# A nanobody against a Pseudomonas immunity protein

The residue that catches the eye at this site is a glutamate, a charged side chain set among leucines on an exposed helix. It belongs to our target, an immunity protein from Pseudomonas, and the nanobody is modelled lying across this helix and the loops nearby. The structures and binding effects described here are all computed predictions, and none has been measured.

Target sequence: MNSIYEIVTNEKPIDVILFLIGRTSIDHPKLDRLYSLSGWPHIDNMLLIELIESMRLSGLIASENGRYVKGPNWKAPQFMLEKKYTL

Starting nanobody: QLQLVETGGGLVKPGGSLRLSCVVSGFISKFALLAWVRQAPGKELEWVSSIIRIWGTGLYEDSVKGRFTISTDNAKNTLYLQMSSLKPEDTAVYYCARILDENFEMAYWGQGTQVTVSS

Computed backbone of the complex, before any changes:
């Protein structure tokens, strides 16, 4: 069994966000907390905000009622298609 | 100070191919959304393709899927659009852009490169 923190640690931030949002909606504080707790040293909240905006503008994700959801251009990350992890 | 310069446009027959290049001068984040946008004579701007640099996977407008490929060479700070199976309706000025909002009001633009597809 794999944990969400393994995925956050091992995969690109954009692919992690696509994965999480493919499962359920997520709010920004929870997403920021996941990265803070993962020990990922190169993404802080300012960089996360920038990435989220790029993803939103590209249609990969959307905002609804303070939460991030699938956008019209959402795509499953490759690690999901390959079933790399068992949760 | 962020500058975008497009090259590679030209005249080509239907079914032909072109590769557009966009050299970016100045700082650009690995999280940046970069895009190709085109404007045909007498028409509104039309989004063609986008890429987020760190992700490397392209998104495409439906009419160009399977014919166009967006990519980056991050070491050269360059964005590409490989166009194949070109059609007369692809005739336009093509711009590369750093997109900051949905309305392109906060975008950085190049000068554009003309692509003409004609028999």
């Amino acid at each position: 069994m794999n944990s969400i923190y393994e995925i956050v640690t091992n995969e690109k931030p954009i692919d992690v966000i696509l994965f999480l949002i493919g499962r359920t909606s997520i709010d920004h504080p929870k997403l920021d907390r996941l990265y803070s707790l993962s020990g990922w040293p190169h993404i802080d909240n300012m960089l996360l905000i920038e990435l989220i905006e790029s993803m939103r503008l590209s249609g990969l994700i959307a905002s609804e009622n303070g939460r991030y959801v699938k956008g019209p251009n959402w795509k499953a990350p490759q690690f999901m298609l390959e079933k790399k992890y068992t949760l | 100070q962020l500058q975008l310069v497009e090259t590679g446009g030209g005249l080509v027959k239907p079914g032909g191919s072109l590769r557009l290049s966009c050299v970016v001068s100045g700082f650009i984040s690995k999280f940046a959304l970069l895009a190709w946008v085109r404007q045909a004579p007498g028409k509104e701007l039309e989004w063609v393709s986008s890429i987020i640099r760190i992700w490397g996977t392209g998104l495409y407008e439906d009419s160009v899927k399977g014919r166009f490929t967006i990519s980056t060479d991050n070491a050269k700070n360059t964005l590409y659009l490989q166009m194949s199976s070109l059609k007369p309706e692809d005739t336009a000025v093509y711009y590369c852009a750093r997109i900051l909002d949905e309305n392109f009001e906060m975008a950085y633009w190049g000068q554009g490169t003309q692509v003409t597809v004609s028999s």

Numbering runs sequentially along each chain and follows no antibody scheme. At the start, the nanobody's CDR1 lies along the helix that carries target Glu50, while CDR2 covers a hydrophobic patch around target Ile14, Met55 and Leu60. CDR3 reaches target Glu50, Arg56 and Leu57. Each mutant is made from the current lead, the best design up to that point, and compared with it.

## CDR3 and CDR1 along the Glu50 helix

The CDR3 mutation p.Arg98His is expected to reduce affinity. In the starting design, binder Arg98 forms a salt bridge with target Glu50. Histidine is shorter and mostly neutral, so it is probably a poor substitute in that pairing. The mutant cannot be placed reliably on the target, however, so its contacts are unknown. Arg98 stays.

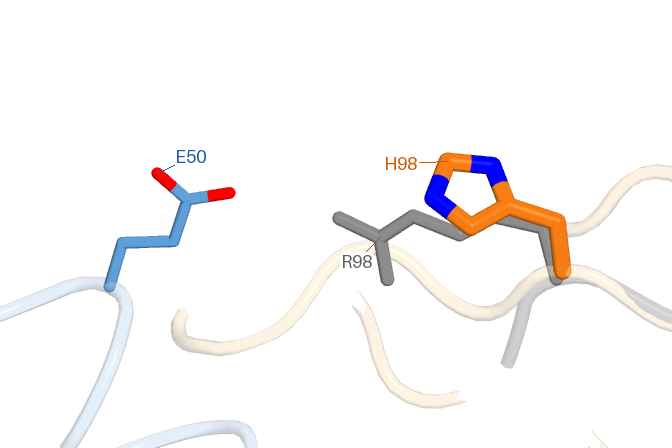
Here p.Arg98His is laid onto the earlier design's pose beside target Glu50, with the old side chain in gray, the new one in orange and the target residue in blue. Dashes in these pictures mark polar contacts in a single prediction; the text goes by what most predictions agree on, which may be fewer bonds.

In CDR1, p.Leu33Thr gives a poorer predicted binder. Binder Leu33 rests against target Leu57 and Ser58 near the end of the helix. A shorter, more polar threonine would plausibly cover less of that surface, though this mutant's pose is also too uncertain to tell. The starting design remains the current lead.

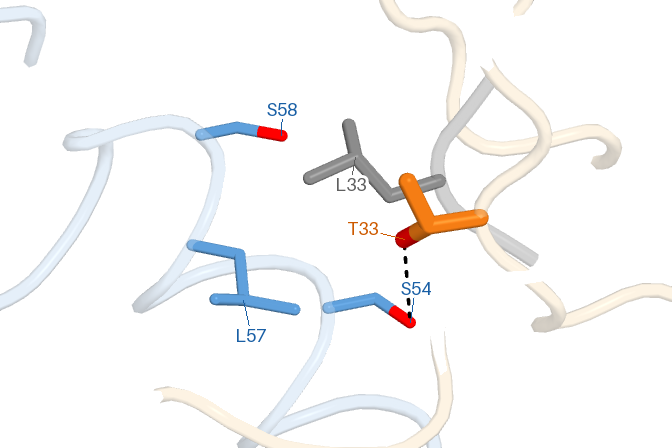
The mutation p.Leu33Thr is shown with target Ser54, Leu57 and Ser58.

Nearby, p.Phe31Tyr is predicted to stabilize the complex. Binder Phe31 sits among target Ile43, Leu47, Glu50 and Leu51, with its backbone hydrogen-bonded to target Ser54. Tyrosine keeps all of this and adds a hydrogen bond to the backbone of target His42. The hydroxyl seems to find a polar partner at the rim without disturbing the fit of the ring. This mutant becomes the current lead.

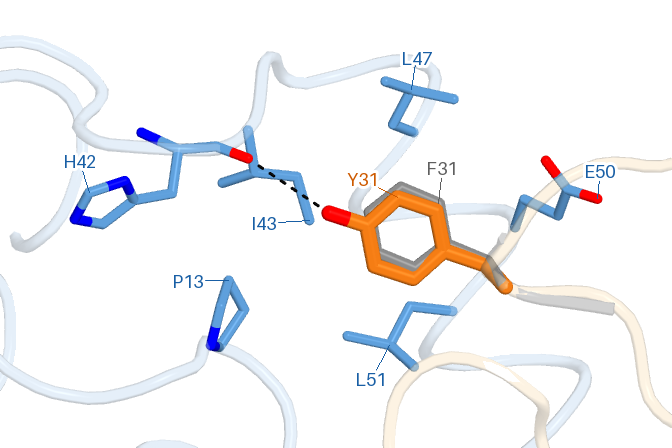
Target Pro13, His42, Ile43, Leu47, Glu50 and Leu51 surround p.Phe31Tyr.

## Opposite Lys12 and Glu50

The CDR2 mutation p.Ile54Asp brings a large predicted gain. Binder residue 54 makes a backbone hydrogen bond to target Lys12 both before and after, so the direct contacts do not explain it. A reasonable inference is that a carboxylate near a lysine is electrostatically favorable, and that it tolerates solvent better than isoleucine does. Asp54 is carried forward with Tyr31.

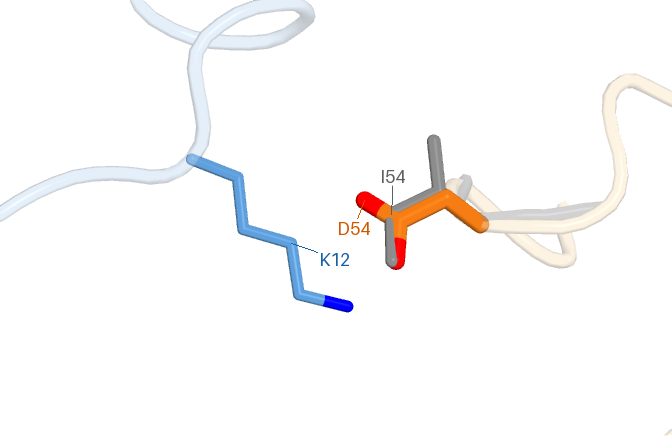
The mutation p.Ile54Asp is drawn next to target Lys12.

With p.Arg98Tyr, the nanobody is predicted to bind far more weakly. The salt bridge to target Glu50 disappears, and the tyrosine finds no lasting partner on the target. CDR1 is affected too: binder Tyr31 loses target Ile43 and Leu47, and binder Leu33 loses a contact it has in the current lead with target Ser54. A bulky ring here may unsettle the neighboring loop as well as remove a charge. Arginine is retained.

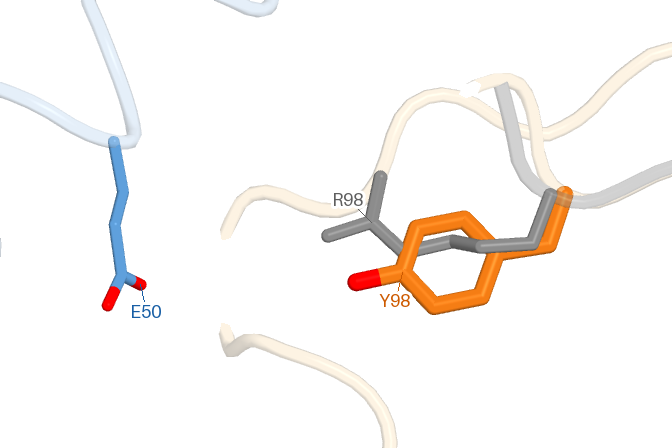
This view shows p.Arg98Tyr and target Glu50.

## The helix end and the Asn73–Lys75 loop

In CDR2, p.Leu59Gln is a predicted loss. Binder Leu59 lies across target Ser58, Leu60 and Asn73. Glutamine stays against Ser58 and hydrogen-bonds to its backbone, but gives up Leu60 and Asn73, while binder Trp55 picks up target Lys75. The new interactions apparently do not repay the loss of leucine's nonpolar coverage, and the current lead is unchanged.

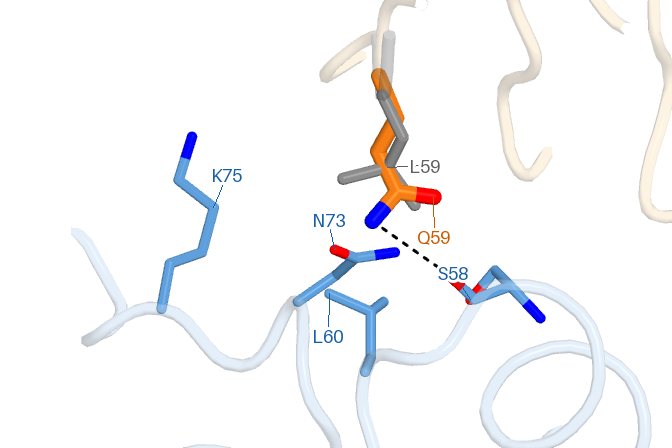
The mutation p.Leu59Gln appears with target Ser58, Leu60, Asn73 and Lys75.

Predicted affinity is about the same after p.Leu33Tyr. The ring keeps the leucine's contacts with target Leu57 and Ser58, though not with Ser54. Elsewhere, binder Leu59 leaves target Leu60, binder Glu102 leaves target Leu57, and the salt bridge from binder Arg98 to target Glu50 opens. The contacts do not show what offsets these losses, but the result cautions against attributing the whole value of Arg98 to its salt bridge. Leu33 is kept.

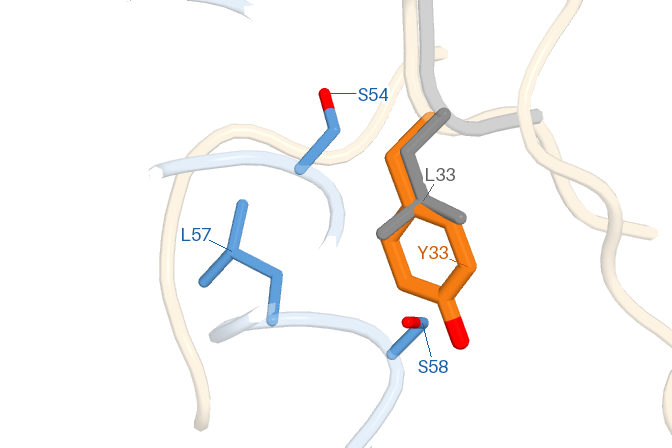
Target Ser54, Leu57 and Ser58 are drawn around p.Leu33Tyr.

Back in CDR2, p.Thr57Asp is expected to enhance affinity. Binder Thr57 only grazes target Lys75, whereas aspartate lies against it and forms a salt bridge, the likeliest source of the gain. Binder Trp55 also meets Lys75, while losing its hydrogen bond to target Asp15 and its contact with target Leu18. In CDR1, binder Lys30 now touches target Leu47 and hydrogen-bonds to the backbone of target His42, and binder Leu33 lets go of target Ser54. Asp57 joins Tyr31 and Asp54 in the current lead.

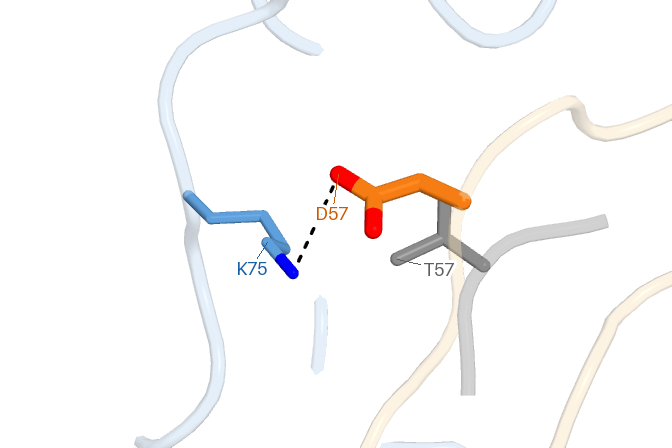
The mutation p.Thr57Asp is seen beside target Lys75.

The mutation p.Leu59Tyr is predicted to destabilize the complex substantially. Tyrosine still reaches target Leu60 and Asn73, but trades Ser58 for Lys75. Although binder Glu102 regains target Leu57, the hydrogen bonds from binder Lys30 to target His42 and from binder Asp54 to target Lys12 are lost, as is the contact of binder Tyr31 with target Glu50. Such distant changes suggest that the ring fits only by shifting the whole nanobody. Leu59 stays.

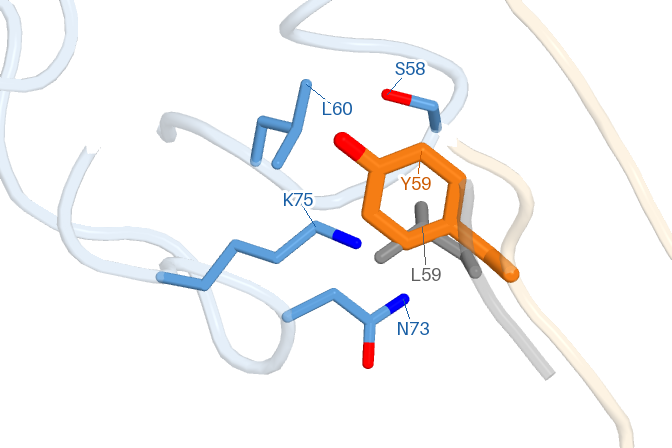
This close-up places p.Leu59Tyr among target Ser58, Leu60, Asn73 and Lys75.

The CDR3 charge reversal p.Glu102Lys leaves predicted binding essentially unchanged. Binder Glu102 forms a salt bridge with target Arg56, while the lysine merely brushes target Leu57. That bridge seems to contribute little overall, as often happens when water competes for both charges. The mutation is not carried forward.

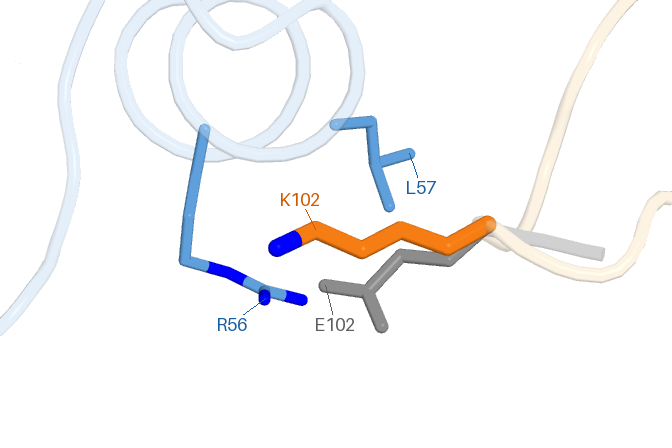
The mutation p.Glu102Lys is shown with target Arg56 and Leu57.

The p.Leu59His mutant is a much poorer predicted binder. Histidine touches target Asn73 and hydrogen-bonds to it, but abandons Ser58 and Leu60. Binder Trp55 recovers target Asp15 and Leu18, yet binder Lys30 loses target His42 and Leu47, and binder Tyr31 loses target Glu50. As with glutamine, a new hydrogen bond appears to be no replacement for the way leucine spans this surface. The current lead stands.

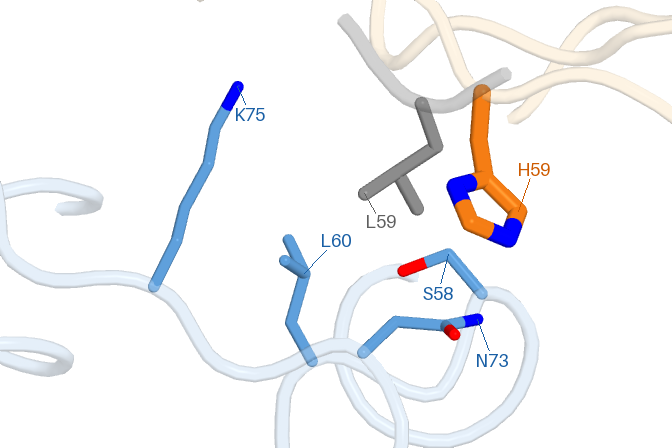
Target Ser58, Leu60, Asn73 and Lys75 frame p.Leu59His.

In CDR3, p.Asp101Gly is predicted to be neutral. Aspartate and glycine alike make only glancing contact with target Leu57, so removing the side chain probably takes little from the interface. The current lead keeps Asp101.

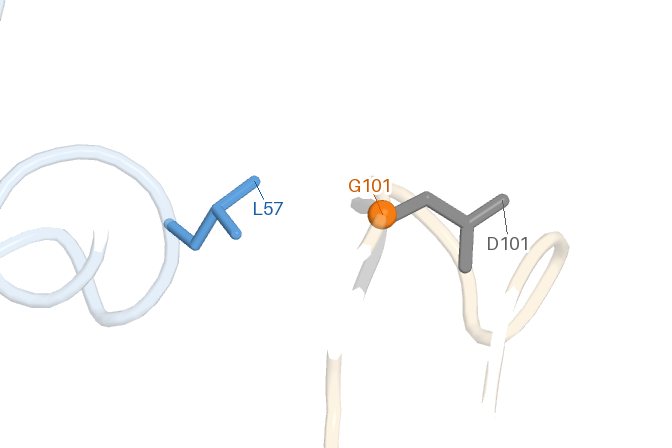
The mutation p.Asp101Gly is drawn with target Leu57.

## The Ile43 pocket and Lys12

In CDR1, p.Tyr31Ala is expected to reduce affinity. Alanine keeps the backbone hydrogen bond to target Ser54 and still touches target Leu47, Glu50 and Leu51, but falls short of Ile43. Binder Lys30 and Asp54 lose their hydrogen bonds to the target. CDR2 also resettles, with binder Ile52 meeting target Leu51, and binder Trp55 leaving target Leu60 and engaging target Lys12. The nanobody may be adjusting to the space the ring leaves behind. Tyr31 is retained.

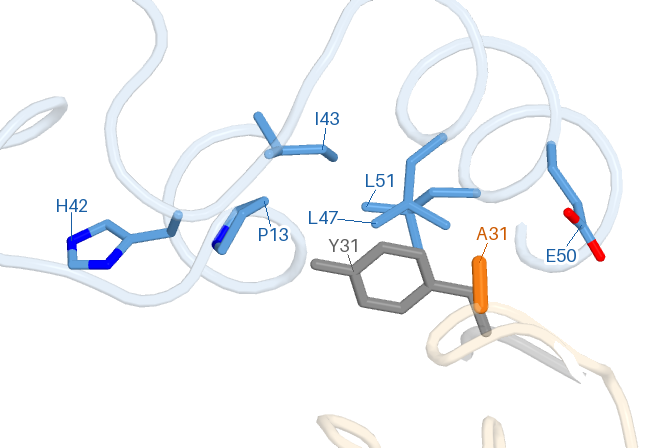
This view shows p.Tyr31Ala amid target Pro13, His42, Ile43, Leu47, Glu50 and Leu51.

The mutation p.Asp54Ile, which restores the starting residue, produces a large predicted loss. Binder Asp54 makes its backbone hydrogen bond to target Lys12, whereas isoleucine in this background holds no consistent contact. The bond from binder Lys30 to target His42 goes too. The exchange favors aspartate in both directions, which fits a preference for negative charge near Lys12, even though no salt bridge is modelled there. Asp54 stays.

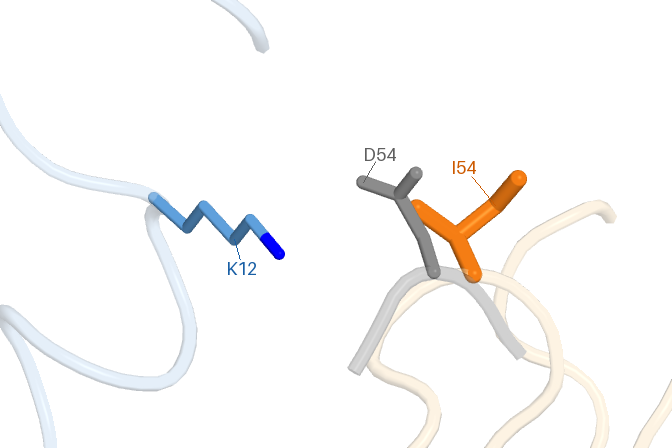
Target Lys12 is shown alongside p.Asp54Ile.

The p.Tyr31Leu mutant is predicted to bind much more weakly. Like alanine, leucine keeps target Leu47, Glu50, Leu51 and the backbone bond to Ser54, but misses Ile43. Binder Asp54 loses its bond to target Lys12, and binder Asp57 no longer lies against target Lys75, although binder Glu102 regains target Leu57. Hydrophobicity alone seems insufficient here. Leucine may cost more than alanine because its branched shape sits awkwardly in a space suited to a flat ring. The current lead keeps its tyrosine.

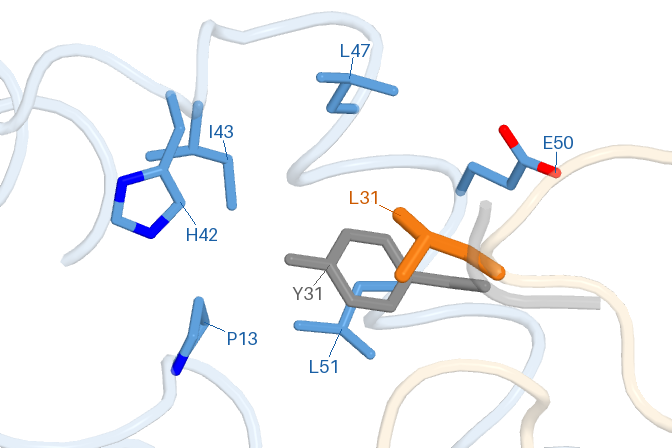
The mutation p.Tyr31Leu is shown with target Pro13, His42, Ile43, Leu47, Glu50 and Leu51.

## CDR3 beside Leu57

No appreciable change in affinity is expected from p.Leu100Glu. Either side chain only skims target Leu57, and a renewed contact between binder Glu102 and that leucine makes no evident difference. Tolerance of both a hydrophobic and an acidic residue suggests that position 100 lies at the margin of the interface. The mutation is not kept.

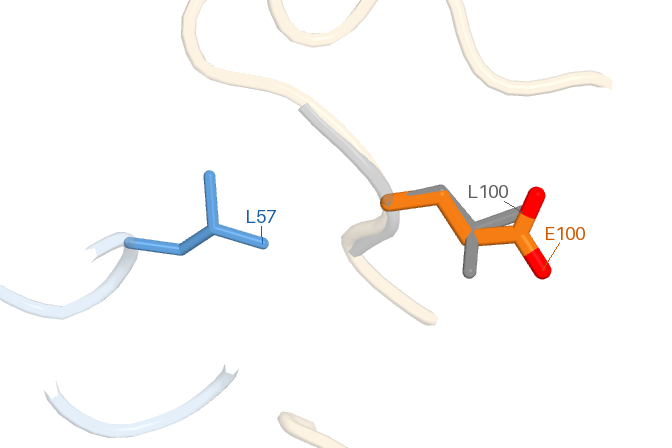
The mutation p.Leu100Glu appears next to target Leu57.

## The whole interface

The best design of the series is p.Phe31Tyr/p.Ile54Asp/p.Thr57Asp. It is predicted to bind far more tightly than the starting nanobody, and its interface is modelled with confidence.

Final nanobody: QLQLVETGGGLVKPGGSLRLSCVVSGFISKYALLAWVRQAPGKELEWVSSIIRDWGDGLYEDSVKGRFTISTDNAKNTLYLQMSSLKPEDTAVYYCARILDENFEMAYWGQGTQVTVSS

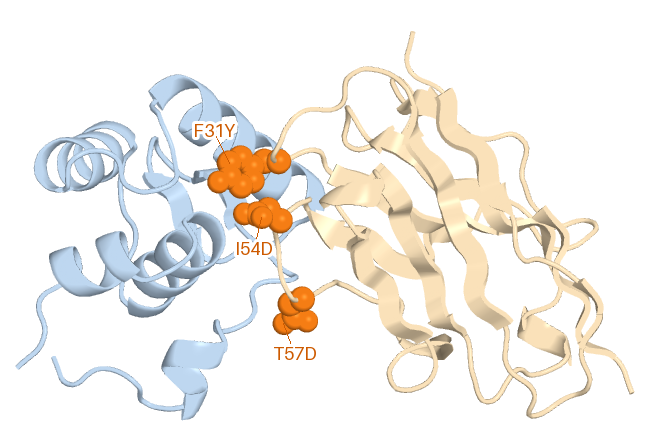
The whole final complex has the target in pale blue and the nanobody in pale orange, with the side chains changed by p.Phe31Tyr/p.Ile54Asp/p.Thr57Asp as orange spheres.

The predictions favor an aromatic ring at binder position 31, reaching from the Glu50 helix to target Ile43. Tyrosine does best, although its hydrogen bond to the backbone of target His42 is absent from the final model, where binder Lys30 bonds to that residue. In CDR2 they favor aspartate at positions 54 and 57, near target Lys12 and Lys75, and leucine at 59, spanning target Ser58, Leu60 and Asn73. Binder Ile52 and Trp55 cover the hydrophobic patch around target Ile14, but no mutant tests them.

Binder position 33 appears to need a sizeable side chain against target Leu57 and Ser58, with leucine and tyrosine about equal. Arginine is preferred at 98, although its salt bridge to target Glu50 is not among the final contacts, so the reason remains uncertain. Binder positions 100, 101 and 102 each tolerate the one substitution tried.

On these predictions, the things to avoid in the binder are a small or aliphatic residue at 31, threonine at 33, isoleucine at 54, a polar or aromatic replacement at 59, and a ring in place of the arginine at 98.